# Designing a minibinder against an Aliidiomarina histidine kinase

The target is a histidine kinase from Aliidiomarina, possibly a single domain of it.

Target sequence: MSALDTNLLEQYTDMLGIKGLRDSLNMFIELMPEYMQELDSVVHARDEQATRSQAHKMKGACRSLGFSGLAQPMEHIEKNRWTWEEVEQLLESWPNQLSQDIAQATAWLDAR

Starting binder: NSDPSGIDEEDKEELIKEAVELGVPADEARELLNKLIERLGNTLDKDELVFIFMQQVKAIAREAKQ

Predicted structure:
């Protein structure tokens, strides 16, 4: 599973232009701190239903922009069986993965 | 409805109304939404299409306020 679905990004480029895709990426970047704060909050509260609901929202946002690698842990949290320790470990690593994958998308856009 | 995206005509009109409330002209919003459904309706599910549509609408609205 690659970090980016570049076929999807090419489709966005064809439809929206580089500027349109970059605008969507910038809106995603602005949104993720809020989504991460909410996920962190519901996990600390040990609220399973809210955790799964927030993970579903984050999965959809990631998939919509081709962030396949970021979506995978969120789908796991949304749909599968896990422990709170496992979720906390995923949350510990996810922000660094987010930064790396955003950098890849930005580099992909800059090379267009 | 037969749209593979799961977005029917009532859904479209609701999404376009939301875009207009944010300050995006109805014809521009409709053109964007129809293009997203045509090109990505077999790739993205309904919620994902709605997400990207609304992100584009918000970006357009933000730029118009400059």
């Amino acid at each position: 599973m690659s970090a980016l679905d570049t076929n999807l990004l090419e489709q966005y480029t064809d439809m929206l232009g580089i500027k349109g895709l970059r605008d969507s990426l910038n809106m995603f970047i602005e949104l993720m701190p809020e989504y991460m704060q909410e996920l962190d909050s519901v996990v600390h509260a040990r609220d399973e239903q809210a955790t799964r609901s927030q993970a579903h929202k984050m999965k959809g946002a990631c998939r919509s922009l081709g962030f396949s690698g970021l979506a995978q842990p969120m789908e796991h949290i949304e749909k599968n069986r896990w422990t709170w320790e496992e979720v906390e470990q995923l949350l510990e690593s996810w922000p660094n993965q987010l930064s790396q994958d955003i950098a890849q998308a930005t580099a992909w856009l800059d090379a267009r | 409805n037969s749209d593979p995206s799961g977005i029917d005509e009532e859904d479209k009109e609701e999404l376009i109304k939301e875009a207009v409330e944010l300050g995006v002209p109805a014809d521009e919003a409709r053109e964007l939404l129809n293009k997203l459904i045509e090109r990505l309706g077999n790739t993205l599910d309904k919620d994902e299409l709605v997400f990207i549509f609304m992100q584009q609408v918000k970006a357009i609205a933000r730029e118009a306020k400059q």

All structures and changes in binding described here are predicted rather than measured.

## Helices 2 and 3 around target Y12 and S24

Trial 1 makes K35I/L40Q/I52M/Q56K in the starting binder. K35 touches target M15, L40 meets target L8, Q11, Y12 and M15, and I52 meets target Y12 and L65. Q56 touches target L16 and hydrogen-bonds to the target's S24 and G20 backbone. If the binder takes on these edits, its engagement with the target will likely be severely impaired. No reliable bound structure emerges. Polar or charged groups beside hydrophobic target residues may be responsible, and the starting binder remains the current lead.

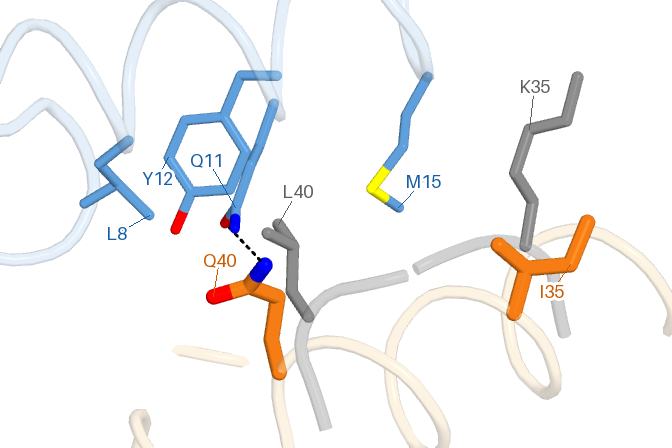
L40Q and K35I near target L8, Q11, Y12 and M15, with old side chains gray, new ones orange and target residues blue. Each close-up shows one of several predicted models, with close polar atoms joined by dashes; only those that persist from model to model count as bonds in the text.

Trial 2 makes I16V/A59I. I16, on helix 1, has no stable target contact, while A59, on helix 3, touches target D23. It would seem that the pair leaves predicted affinity higher, and it becomes part of the current lead. I59 reaches target S24 and M27 as well as D23, although binder Q56 loses its bond to the target's G20 backbone. Since V16 also stays off the interface, the larger side chain at 59 is the likelier contributor.

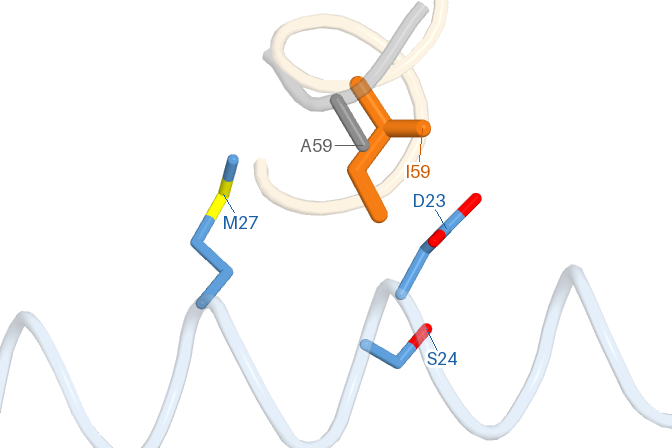
A59I beside target D23, S24 and M27.

Trial 3 makes L40V/I52F. L40, on helix 2, lies against target L8, Q11, Y12 and M15, and I52, on helix 3, now touches only target Y12. Given these edits, the variant is expected to surpass the current lead in binding, and both carry forward. V40 keeps target L8 and Q11, while F52 spans target Y12, L16, S24, S64 and L65. The ring plausibly fills a hollow between target helices, though the smaller valine may also help.

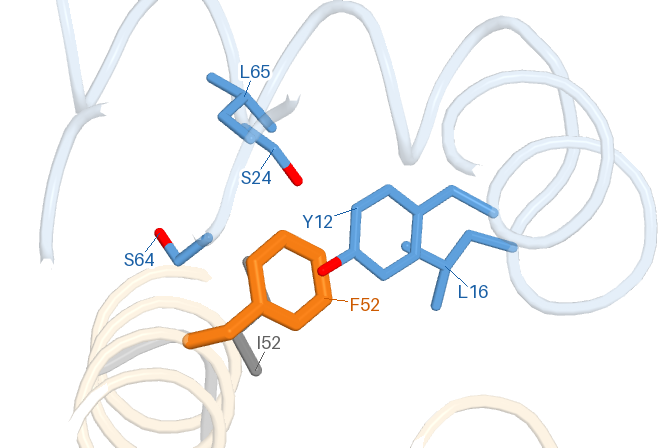
I52F among target Y12, L16, S24, S64 and L65.

## Helix 3 and the patch around target R63

Trial 4 makes E48D/Q56L/K58Q/E63L along helix 3. E48 rests on target G60, R63 and S64, Q56 hydrogen-bonds to target S24, and K58 grazes target M27. E63 forms a salt bridge with target K19 but lies near the like-charged target D23. The set yields a binder predicted to grip far less firmly than the current lead. Its placement is uncertain, but shortening residue 48 and removing polar partners at 56 and 63 could each contribute.

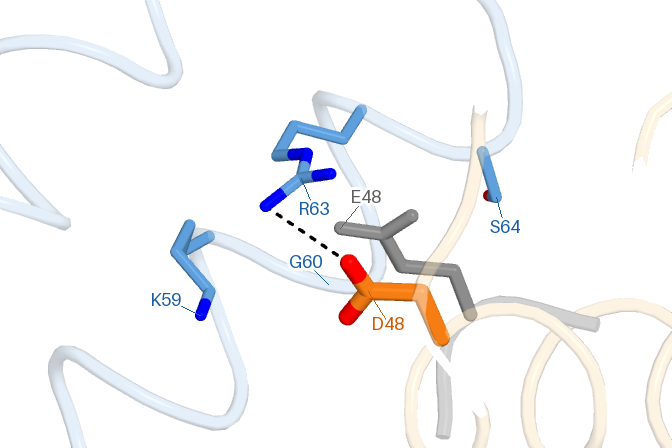
E48D beside target K59, G60, R63 and S64.

Trial 5 makes E48K/F51M/F52A/E63M. E48 lies against target R63, F51 against target L31 and A61, and F52 in the hollow by target Y12, while E63 pairs with target K19. With these edits, engagement is predicted to be greatly impaired. The model cannot place the binder reliably. Losing both rings probably removes much hydrophobic contact, and K48 may repel target R63.

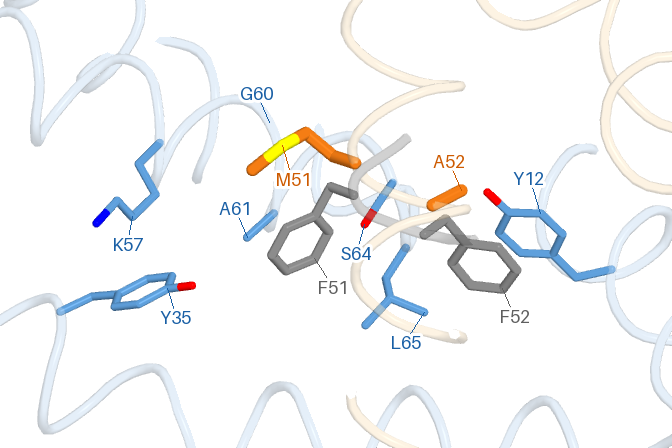
F51M and F52A near target Y12, Y35, A61, S64 and L65.

Trial 6 makes R39W/E48R. R39, on helix 2, touches target M15 and has a backbone hydrogen bond to target Q11, while E48 covers target G60, R63 and S64. These edits appear to leave computed affinity much lower, with no dependable complex to inspect. An arginine facing target R63 could be repelled, although the bulky W39 could also be at fault.

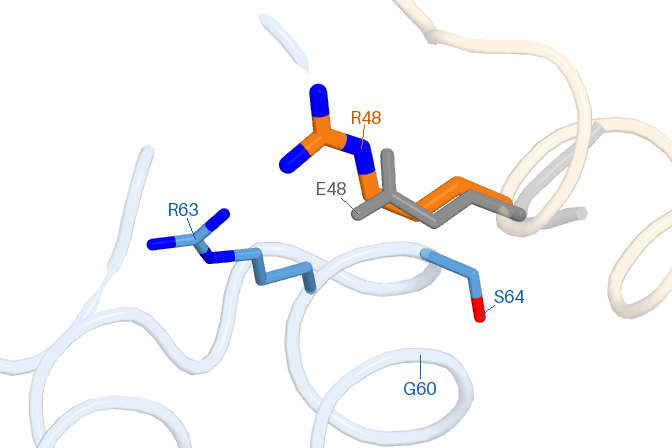
E48R beside target G60, R63 and S64.

Trial 7 makes L36S/V40L/E48L/F51I. L36 touches target M15, V40 target L8 and Q11, E48 the target R63 patch, and F51 target L31 and A61. Given these edits, binding is expected to fall far short of the current lead's. S36 only brushes target M15, L40 shifts to target Y12 and M15, L48 loses target G60, and I51 moves to target G60 and S64. Binder T43 gains a hydrogen bond to target Q11, but R39 and D47 lose theirs to target Q11 and H56. Both helices may be seated less favorably.

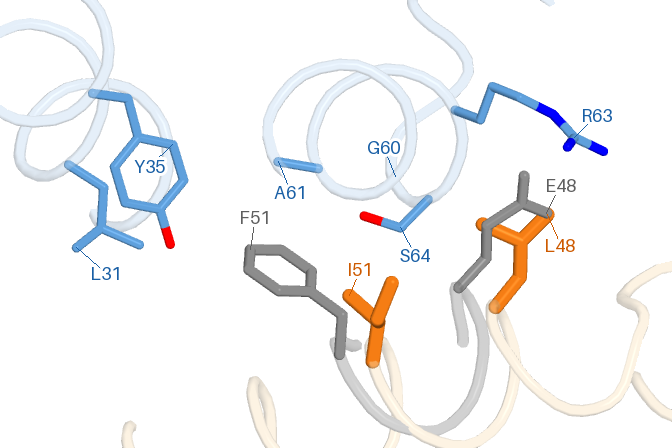
E48L and F51I near target L31, G60, A61, R63 and S64.

## The aromatic pair on helix 3

Trial 8 makes K35F/F52V. K35 touches target M15, and F52 spans the hollow beside target Y12. The pair yields a binder modelled to grip much less firmly than the current lead. F35 still meets target M15, but V52 keeps only target Y12 and S64, losing L16, S24 and L65. Valine is probably too small here, despite new contacts from binder Q55 and Q56, though K35F may share the blame.

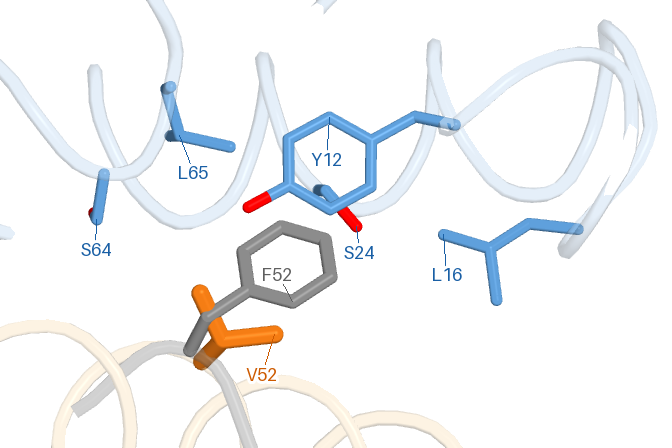
F52V among target Y12, L16, S24, S64 and L65.

Trial 9 makes D47A/F51W/R62W/E63D. D47 hydrogen-bonds to target H56, and F51 meets target L31 and A61. R62 touches target M27 and forms a salt bridge with target E30, as E63 does with target K19. If the binder takes on this set, its predicted engagement is severely impaired. W51 adds contact with target S64 and a hydrogen bond to target Y35. However, A47 and W62 have no lasting partners, and D63 loses its salt bridge while staying near target D23. The lost polar pairings, the larger ring or both may explain the drop.

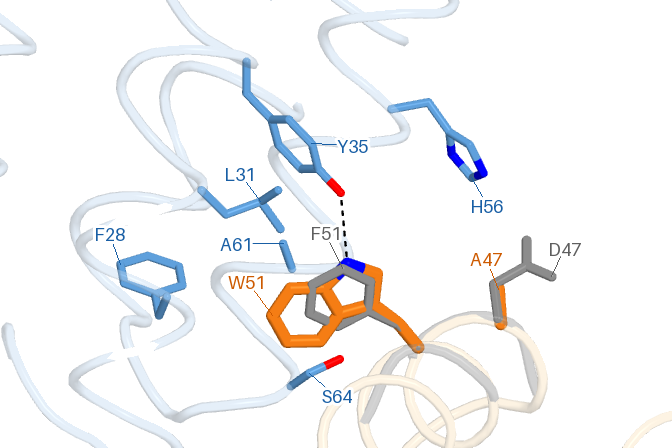
F51W and D47A near target L31, Y35, H56, A61 and S64.

## The helix ends near target L8 and H56

Trial 10 makes T43L/D47E/Q56E/A64L. T43, at the end of helix 2, skims target D5, L8 and Q11. D47 and Q56 hydrogen-bond to target H56 and S24 respectively, and A64 has no stable contact. It would seem that these edits leave predicted affinity higher, and all join the current lead. L43 settles against target L8, E47 both bonds to and leans on target H56, E56 keeps the bond to target S24, and L64 stays off the interface. Binder R39 now bonds to target Q11 through its side chain, while E63 loses target K19. Closer contact at 43 and 47 plausibly supplies the gain.

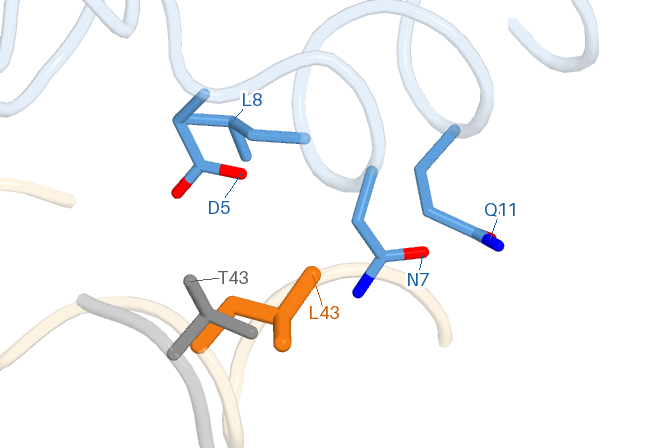
T43L beside target D5, N7, L8 and Q11.

Trial 11 makes L43I/E56Q, changing the residues that touch target L8 and bond to target S24. Given these edits, the variant is expected to roughly equal the current lead in binding, and it is not adopted. Both interactions persist, and binder E63 regains target K19. This suggests that either hydrophobic isomer serves at 43, and that hydrogen bonding matters more than negative charge at 56.

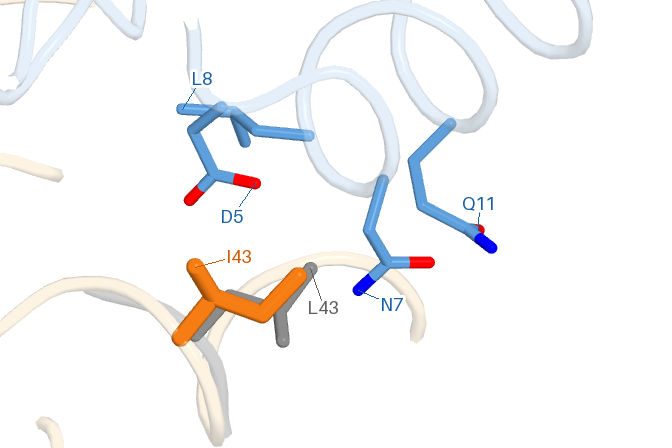
L43I beside target D5, N7, L8 and Q11.

## The surfaces facing target Y12, M27 and L31

Trial 12 makes V40D/F52V. V40 now touches target L8, Q11 and Y12, and F52 occupies the neighboring hollow. The edits yield a binder predicted to grip far less firmly than the current lead. No trustworthy bound arrangement appears. Burying a carboxylate is usually costly and may compound the loss of the ring.

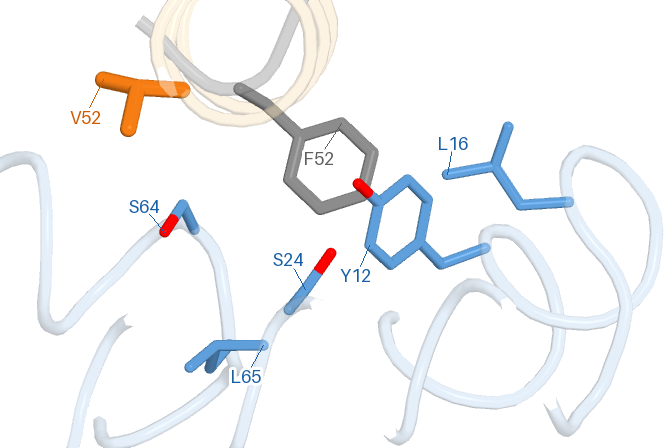
F52V with target Y12, L16, S24, S64 and L65.

Trial 13 makes K58E/I59A. K58 grazes target M27, while I59 covers target D23, S24 and M27. If the binder takes on this pair, engagement is expected to be impaired. E58 rests against target M27, which is also A59's only remaining partner. Contacts gained by binder Q55, R62 and E63 apparently fail to compensate. As in trial 2, bulk at 59 seems useful, though the charge reversal at 58 may also matter.

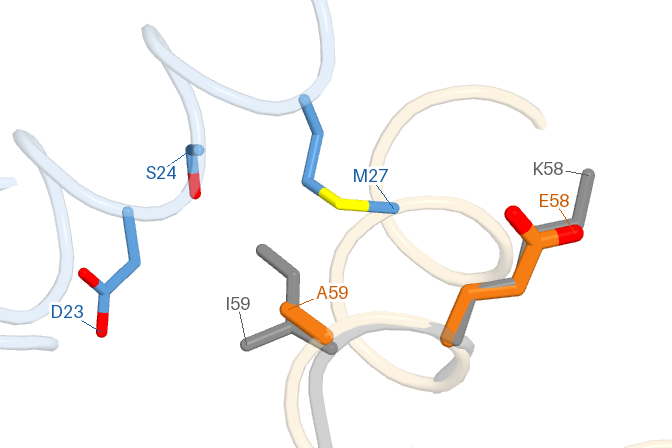
I59A and K58E beside target D23, S24 and M27.

Trial 14 makes V40T/L44S. V40 meets target L8, Q11 and Y12, and L44, in the loop after helix 2, also touches target L8. These edits appear to leave computed affinity much lower, and the binder's position is unresolved. Threonine is about the size of valine, so the likely problem is added polarity around target L8, the lost leucine bulk, or both.

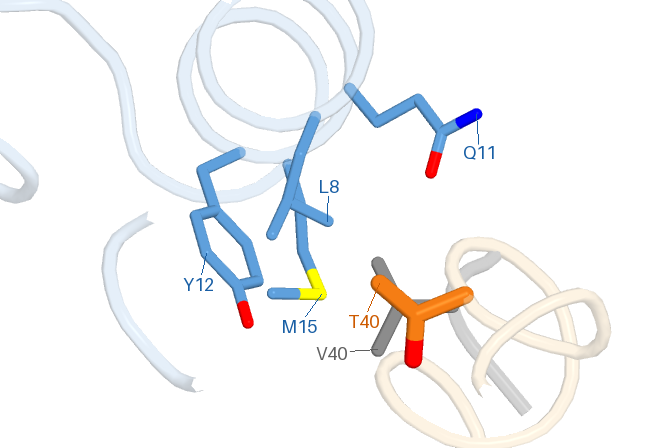
V40T near target L8, Q11, Y12 and M15.

Trial 15 makes F51I/Q55L. F51 touches target L31 and A61, and Q55 touches target M27. Given this pair, binding is expected to about match that of the current lead, which stays unchanged. I51 contacts target G60, A61 and S64, while L55 reaches target S24, M27 and F28. The leucine's added contact may offset the missing ring.

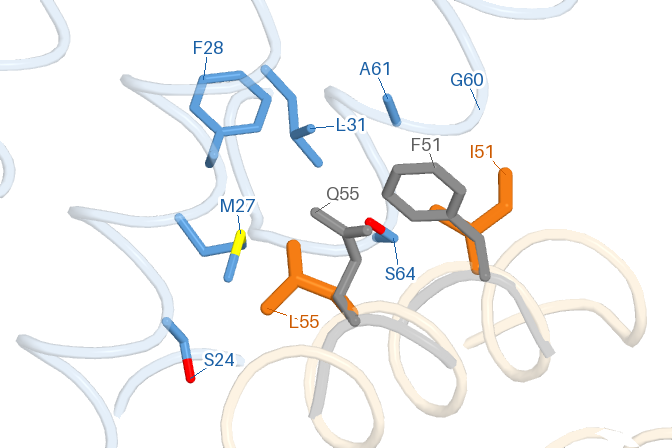
F51I and Q55L near target S24, M27, F28, L31, G60, A61 and S64.

Trial 16 makes L36W/F51W. L36 lies against target M15, and F51 against target L31 and A61. The pair yields a binder modelled to grip far less firmly than the current lead. W36 adds target L16, and W51 again adds target S64 and a hydrogen bond to target Y35. Meanwhile binder R39 and V40 lose their hold on target Q11, and E48 trades its close fit against target S64 for a backbone hydrogen bond. The large rings may push neighboring residues out of place.

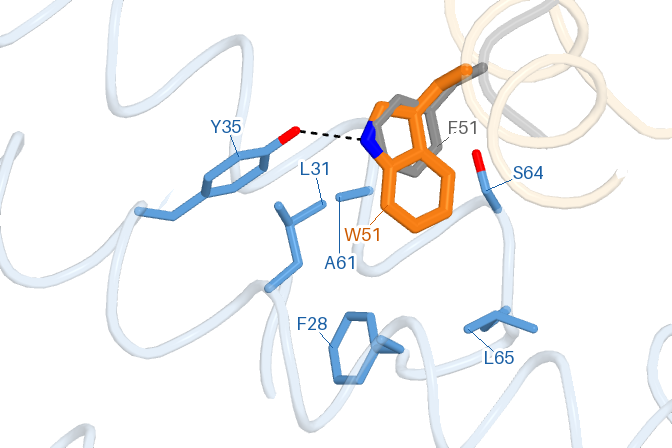
F51W near target F28, L31, Y35, A61, S64 and L65.

## The whole interface

The best design comes from trial 10 and carries I16V/L40V/T43L/D47E/I52F/Q56E/A59I/A64L. It is predicted to bind far better than the starting binder, with a confidently modelled interface.

Final binder: NSDPSGIDEEDKEELVKEAVELGVPADEARELLNKLIERVGNLLDKEELVFFFMQEVKIIARELKQ

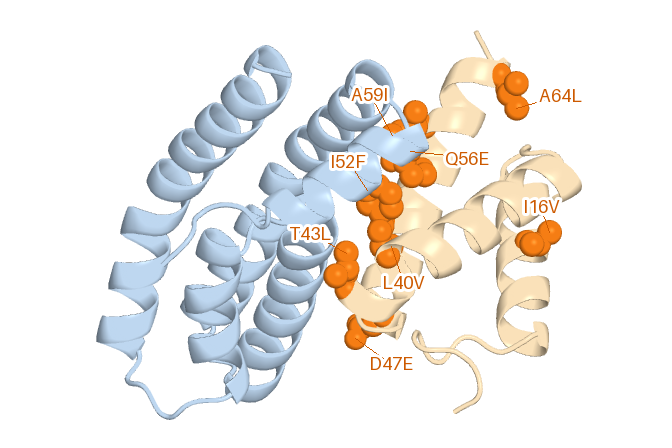
The final complex, with the target pale blue, the binder pale orange and side chains that differ from the start as orange spheres.

Because edits come in groups, preferences at single positions are inferences. The predictions favor a hydrophobic face on helix 3, with phenylalanine at 52 beside target Y12, isoleucine at 59 over target S24 and M27, and phenylalanine at 51, where isoleucine serves about as well alongside L55. On helix 2 and its loop, they favor aliphatic side chains at 36, 40, 43 and 44, covering target M15 and L8.

Around this core, they favor glutamate at 47 and 48 by target H56 and R63, glutamate or glutamine at 56 for target S24, and arginines at 39 and 62, which form salt bridges with target D14 and E30. They disfavor designs with polar residues at 36, 40 or 44, small ones at 52 or 59, positive charge at 48, or tryptophan at 51, even when it adds a hydrogen bond.